# Fitting a nanobody to the helices of a WapI family immunity protein

How does a binder grip a surface where charged side chains lie among hydrophobic ones? Covering nonpolar atoms is generally favorable, but taking water away from a charge has a cost. The largely helical site on this target, a WapI family immunity protein from Gammaproteobacteria, presents both kinds of chemistry.

Target sequence: MLFEVGVSNSEKLKIEIIGYEREATGEYYDDNWLSVKVSLSFGGFQGVFSAAFLTRDFHSFLPQLEQLYKSLKGTIKFETLEQQLEFTLTGDGKGNIELAGEAMDEAGPANLLKFYSSFDQTYLPSSISQLTKLCGKYPERGAL

Starting nanobody: EVQLVESGGGLVQAGGSLRLSCVASGINISGLLMAWYRQPPGNERDWVATIYLEFAVYADSVKGRFTVSRDNAKNTLYLQMNSLEPEDTATYYCWDQAANIWGQGTLVTVSS

In silico complex, binder last:
Amino acid sequence: MLFEVGVSNSEKLKIEIIGYEREATGEYYDDNWLSVKVSLSFGGFQGVFSAAFLTRDFHSFLPQLEQLYKSLKGTIKFETLEQQLEFTLTGDGKGNIELAGEAMDEAGPANLLKFYSSFDQTYLPSSISQLTKLCGKYPERGAL
Amino acid sequence: EVQLVESGGGLVQAGGSLRLSCVASGINISGLLMAWYRQPPGNERDWVATIYLEFAVYADSVKGRFTVSRDNAKNTLYLQMNSLEPEDTATYYCWDQAANIWGQGTLVTVSS
């Protein structure tokens, strides 16, 4: 199951959800790690790495992404507990969206890729639809 | 207290249709992310469909046959199931993201 941000296969951040890392045990964090594959293509650079992100990293981003699409203004942020991936989307109020982010290929000291891209608001509905599907299929299990 | 109560399940022949209802209380479901799941006999619970604002998304196995919708005035989520097949036999559950709760389920049996 995919969540994508970008304009094309050569200018895109892609997160593929493999599934929950563990069977539910009743421990919030153990129950909410999703195994993911991250793919990046920006300019002359490409990267692929595996990570674990929390369900709430996706669930908390969906209303931010919807808000940006409706207002076209402000900065929203996707961030992860182990800081392997962070990015912002910034709208100028006129339909222009700037993507800025950074990724590490492993948790802890690792190779770092900073990436930048720009696109217009017409690319956001696809990302919202994908994230809506993801949030429905991978509910947050339990409460913190 | 938030509660979800599914209804509308029953026995139907292959090719038939059913509409499931999920009545919510204790929460206004307008615009919220809600989903339908199903659990076939002896199997795990599978995702079916999700609705959020104007977005409706479906599992590949039901796309084109099932439609998720809601009636805000009745505080009710629906699943319209058309062209039913024996493999659609399952207990159907609704789920609400905001409250993170599930209904009790409604059984759908599709006979060949």

All structures and binding effects here are computed by a model, not measured. Numbering is sequential along each chain and follows no antibody scheme. Each step mutates the best nanobody so far, called the reference.

## CDR2 and its neighbors along the helices

In the binder's CDR2, T50 rests against target T132 and G136, and F55 against target I128 and S129. Suppose T50→H + F55→Y were present. Would the model predict a poorer binder?

Yes, a far poorer one. No reliable pose emerges, so the new contacts are unknown. Histidine may crowd the helix, or tyrosine may bury its hydroxyl unfavorably, but the two effects cannot be separated.

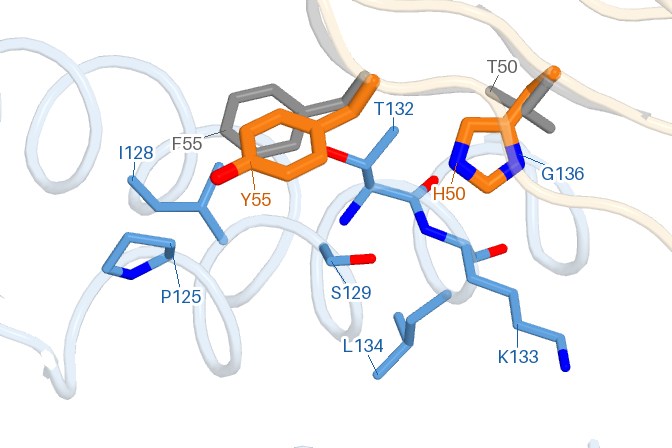
T50→H + F55→Y is laid onto the reference pose near target I128, S129, T132 and G136, with old side chains gray, new ones orange and target residues blue. Each close-up shows one of several predicted models, with close polar atoms joined by dashes; the text counts only contacts that most of the models share.

Binder Q97, in CDR3, touches and hydrogen-bonds to target H59. Is the Q97→R variant predicted to bind more strongly?

No, it appears to bind much more weakly, and the model cannot place it with confidence. Arginine is longer than glutamine, positively charged and unable to accept a side-chain hydrogen bond, any of which might spoil the pairing.

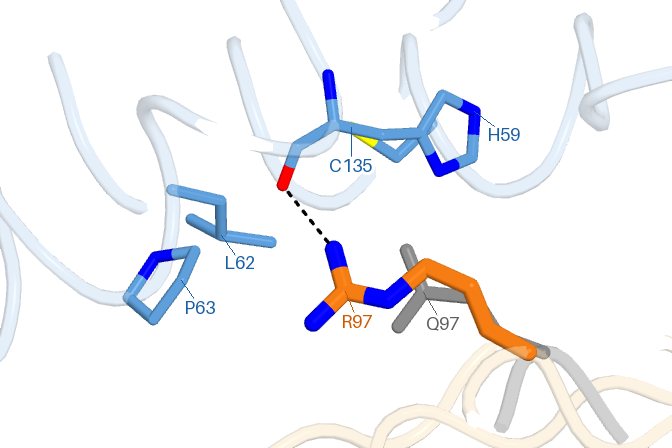
Q97→R is shown beside target H59, L62, P63 and C135.

In CDR2, Y52 lies against target L62, E66 and T132, while V57 meets target T132 and K133. Relative to the reference, is Y52→L + V57→S modelled as a tighter or a looser binder?

Much looser, with no dependable pose. Both side chains shrink, so lost nonpolar contact is a plausible cause, though neither mutation is tested alone.

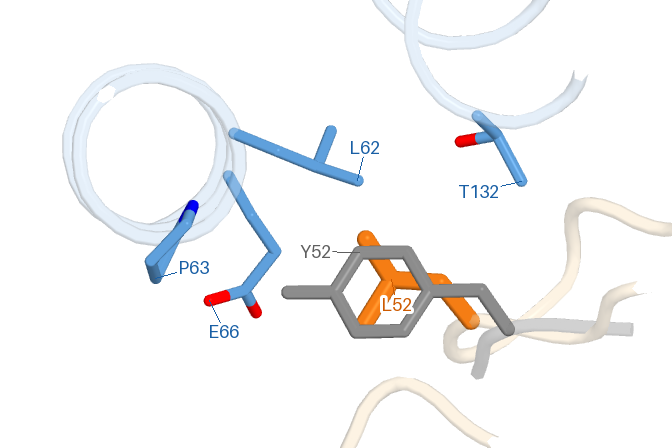
Y52→L is shown with target L62, P63, E66 and T132.

Y52→D + F55→E puts acids in place of the rings that touch target L62, E66 and T132, and I128 and S129, respectively. Should we expect a downgrade?

Yes, a large one. The model settles on no clear arrangement. Carboxylates are costly to bury, and the one at binder position 52 could also repel target E66.

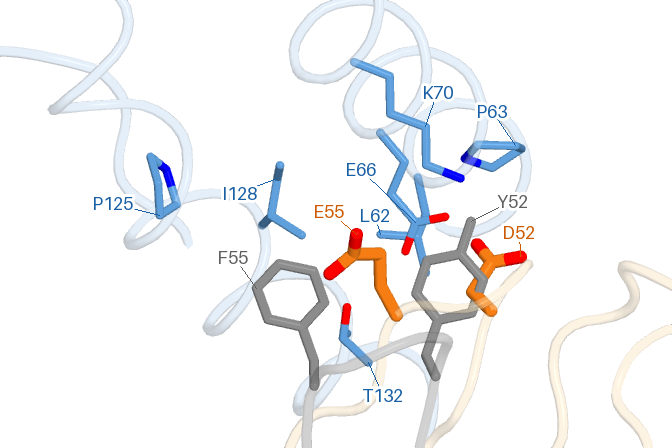
Y52→D + F55→E appears near target L62, E66, P125, I128 and T132.

Binder L53, also in CDR2, contacts target E66, and F55 covers target I128 and S129. What is the expected affinity change for L53→Q + F55→N?

A steep decrease, with no trustworthy pose to inspect. Polar amides probably replace the hydrocarbon surfaces poorly, although the share of each mutation is unknown.

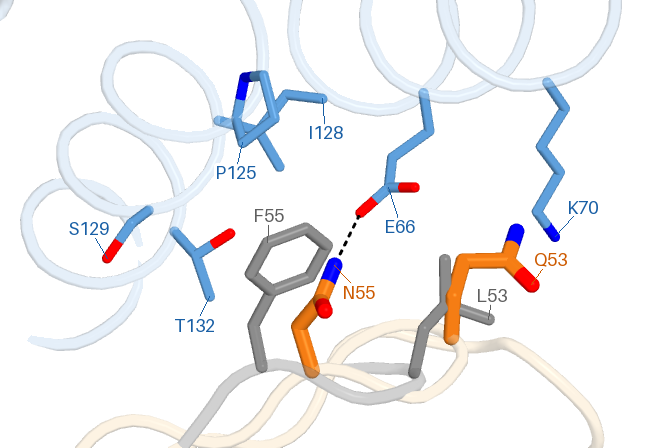
L53→Q + F55→N is shown among target E66, K70, P125, I128 and S129.

Binder L33 in CDR1 touches target T132, and T50 touches target T132 and G136. Suppose L33→P + T50→Y were present. Would predicted binding be poorer?

Yes, far poorer, and the complex is too uncertain to interpret. Proline may distort the binder's backbone, or tyrosine may be too bulky so close to the helix. The starting design remains the reference.

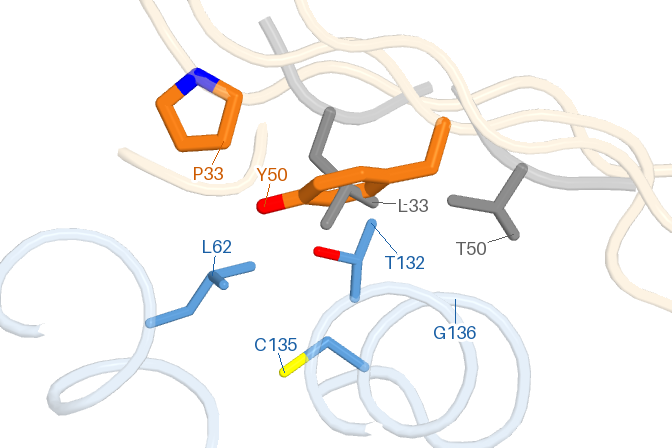
L33→P + T50→Y is shown by target L62, T132, C135 and G136.

## Loop positions beside the contact surface

Binder L32, in CDR1, makes no consistent contact with the target. Is L32→H predicted to strengthen binding?

Yes, the variant appears to bind more strongly and becomes the reference. H32 has no steady contact either, but binder F55 now reaches target P125. An indirect shift of the loops is possible, though the contacts do not establish the cause.

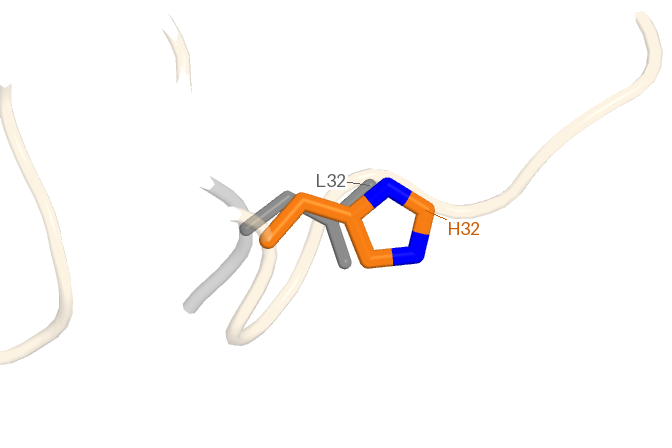
L32→H is shown with no target residue near enough to draw.

A56 in CDR2 and A98 in CDR3 likewise lack lasting target contacts. Is A56→L + A98→R expected to bind more tightly or more loosely than the reference?

More tightly, and both mutations carry forward. Neither new side chain engages the target steadily. Binder framework residue Y37 gains packing against target G136 but loses its hydrogen bond to the K137 backbone, while binder L33 and Y52 lose touch with target T132. These shifts do not readily explain the gain.

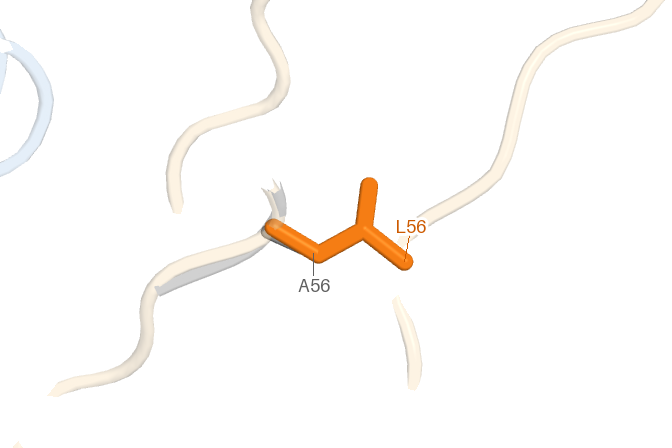
A56→L is shown without target residues, as none lies close by.

## CDR2 side chains across the helical face

Binder F55 now sits against target P125, I128, S129 and T132. Should F55→L be considered a predicted downgrade?

Yes, a downgrade. L55 keeps only the T132 contact, and binder T50 loses its own contact with that target residue. Leucine is hydrophobic too, so this patch seems to call for the breadth of an aromatic ring.

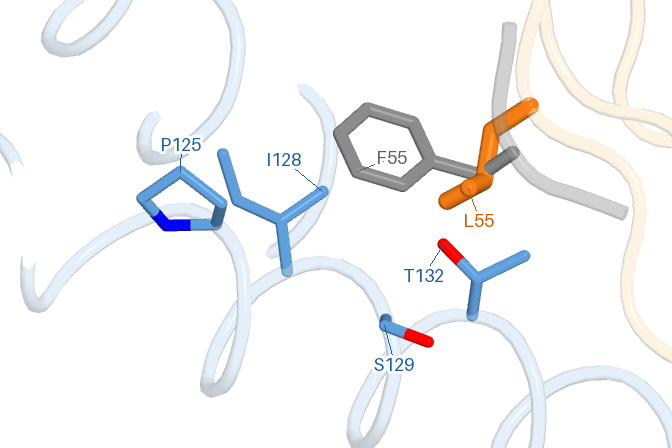
F55→L is shown against target P125, I128, S129 and T132.

Binder T50 touches target T132, and V57 touches target T132 and K133. What affinity change is expected from T50→N + V57→R?

A large decrease. The nanobody adopts a different pose, in which both new residues hydrogen-bond to target Q121. R57 also bonds to the backbone of target Y69 and K70 and lies against Y69 and L72. The original fit may be disrupted, perhaps by placing arginine beside target K133. New hydrogen bonds alone do not imply a better design.

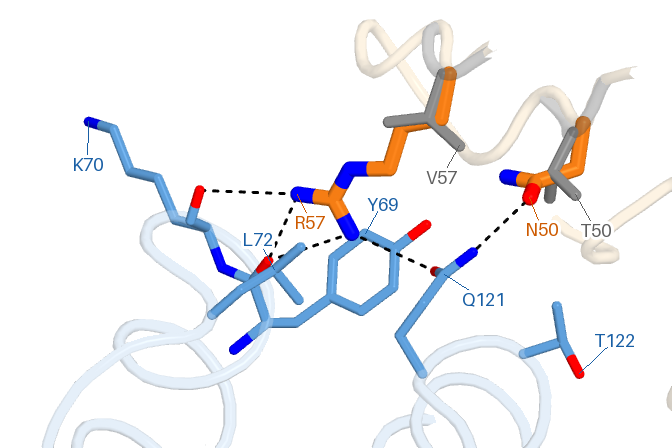
T50→N + V57→R is shown near target Y69, K70, L72 and Q121, with the reference binder laid onto the variant's pose.

S30 in CDR1 has no regular partner on the target, while binder L53 leans on target E66. Suppose S30→D + L53→F were present. Would the modelled binder be poorer?

No, better, and it becomes the reference. D30 still has no steady partner, and F53 keeps the E66 contact. Binder L33 regains target T132, and F55 adds target Y69. The new ring may help seat CDR2, but either mutation could be responsible.

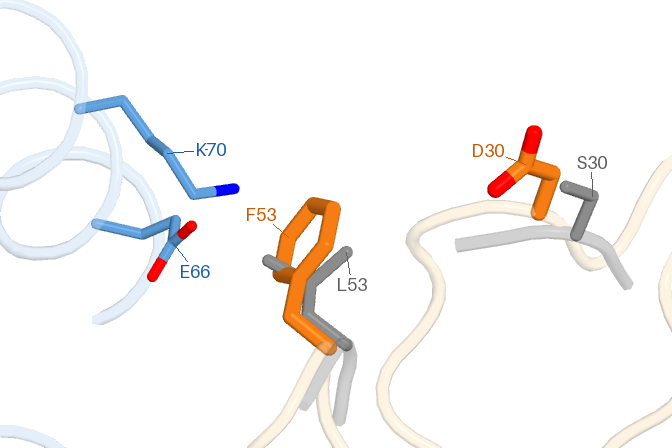
S30→D + L53→F is shown with target E66 and K70.

Binder F53 meets target E66, and F55 spans target Y69, P125, I128 and S129. Is F53→L + F55→W predicted to bind more strongly?

No, it appears comparable, so the reference stays. Both positions keep their partners, although binder L33 loses target T132. Tryptophan seems able to cover the same patch as phenylalanine, though opposing effects of the two mutations could cancel.

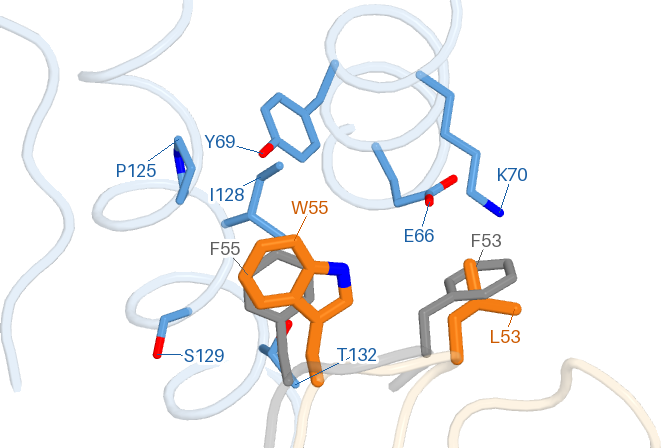
F53→L + F55→W appears beside target E66, Y69, P125, I128 and S129.

Binder E54 only grazes target Y69 and K70, whereas V57 rests on target T132 and K133. Is E54→I + V57→Y predicted to be tighter or looser than the reference?

Far looser, without a credible pose. Tyrosine may not fit where valine does, or removing the acid may forfeit an attraction to target K70.

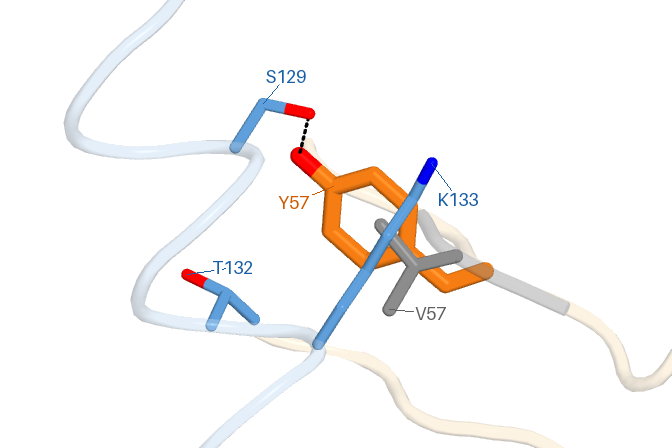
V57→Y is shown near target S129, T132 and K133.

## The patch around target L62 and E66

In the reference, binder Y52 lies across target L62 and E66. Should Y52→D on its own count as a downgrade in predicted binding?

Yes, a severe one. D52 puts a negative charge close to target E66. Binder L33 loses target T132 and F55 loses target S129, although binder D46 gains a salt bridge to target K137. Repulsion and the missing ring probably both contribute.

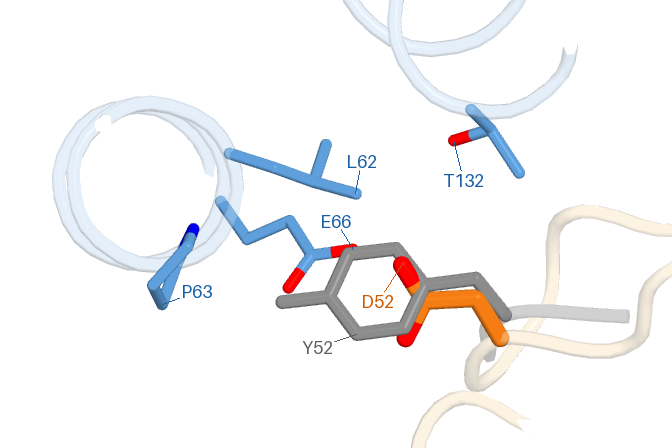
Y52→D is shown facing target L62, P63, E66 and T132.

Y52→D + Q97→E replaces the same ring, along with the glutamine that hydrogen-bonds to target H59. What is the expected affinity change?

A large decrease again. E97 keeps the hydrogen bond and also presses against H59, but D52 still faces target E66. Binder T50 gains contact with target G136, N100 bonds to the backbone of target E140, and F55 loses target Y69. Since Y52→D alone is so damaging, little can be inferred about Q97→E.

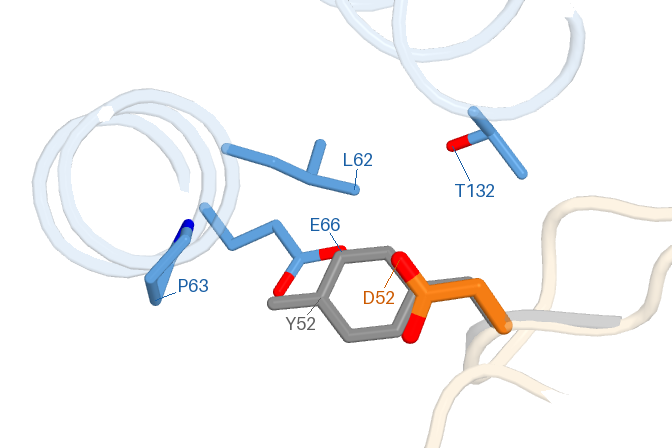
Y52→D from this pair is shown with target L62, P63, E66 and T132.

Binder Y52 contacts target L62 and E66, while Y58 in CDR2 just brushes target K133. Suppose Y52→F + Y58→F were present. Would we expect a poorer binder?

No, one about as good as before, and the reference is kept. Both phenylalanines preserve the earlier contacts, suggesting that neither hydroxyl is essential and that position 52 works mainly through its ring.

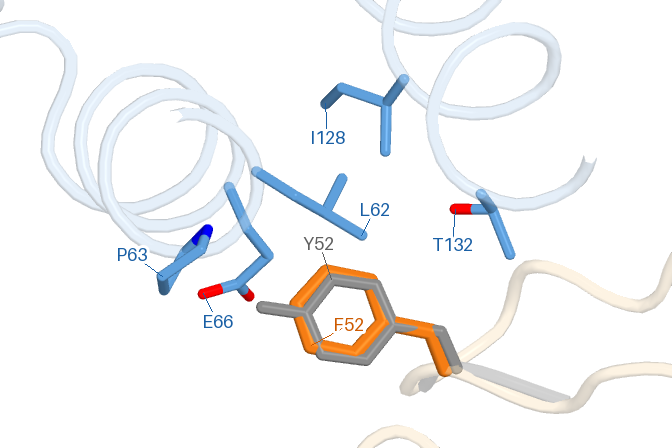
Y52→F is shown among target L62, P63, E66, I128 and T132.

## The whole interface

The best design carries S30→D + L32→H + L53→F + A56→L + A98→R. It is predicted to bind far better than the starting nanobody, with a confidently modelled interface.

Final sequence: EVQLVESGGGLVQAGGSLRLSCVASGINIDGHLMAWYRQPPGNERDWVATIYFEFLVYADSVKGRFTVSRDNAKNTLYLQMNSLEPEDTATYYCWDQRANIWGQGTLVTVSS

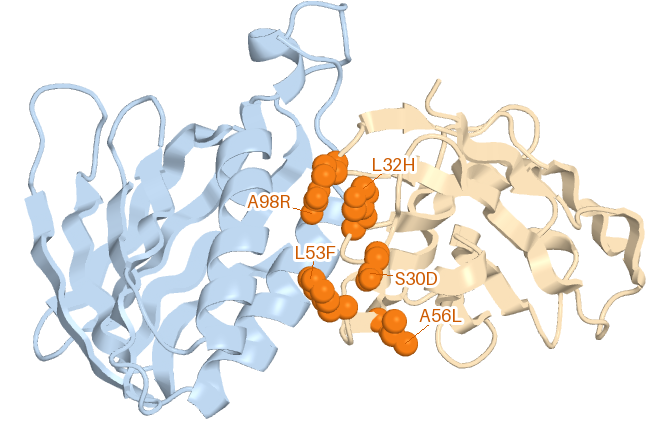
The final complex shows the target in pale blue and the binder in pale orange, with side chains that differ from the start as orange spheres.

The predictions favor an aromatic CDR2: tyrosine or phenylalanine at 52 against target L62 and E66, and phenylalanine or perhaps tryptophan at 55 over target Y69, P125, I128 and S129. Phenylalanine or leucine at 53 suits the contact with target E66. Compact T50 and V57, together with L33, sit against target T132.

Around this core, binder Q97 hydrogen-bonds to target H59, and binder Y37 and N100 bond to the target backbone. Binder W47 covers target K133, G136 and K137, and W95 meets target P139. Of these, only Q97 is varied. Positions outside the contact surface also deserve attention, since every predicted gain includes at least one.

The predictions argue against aspartate at 52, leucine at 55 and arginine at 97. Less certainly, because the evidence comes from paired mutations, they also disfavor nonaromatic polar residues at 55, larger residues at 50, and bulky or polar replacements for V57.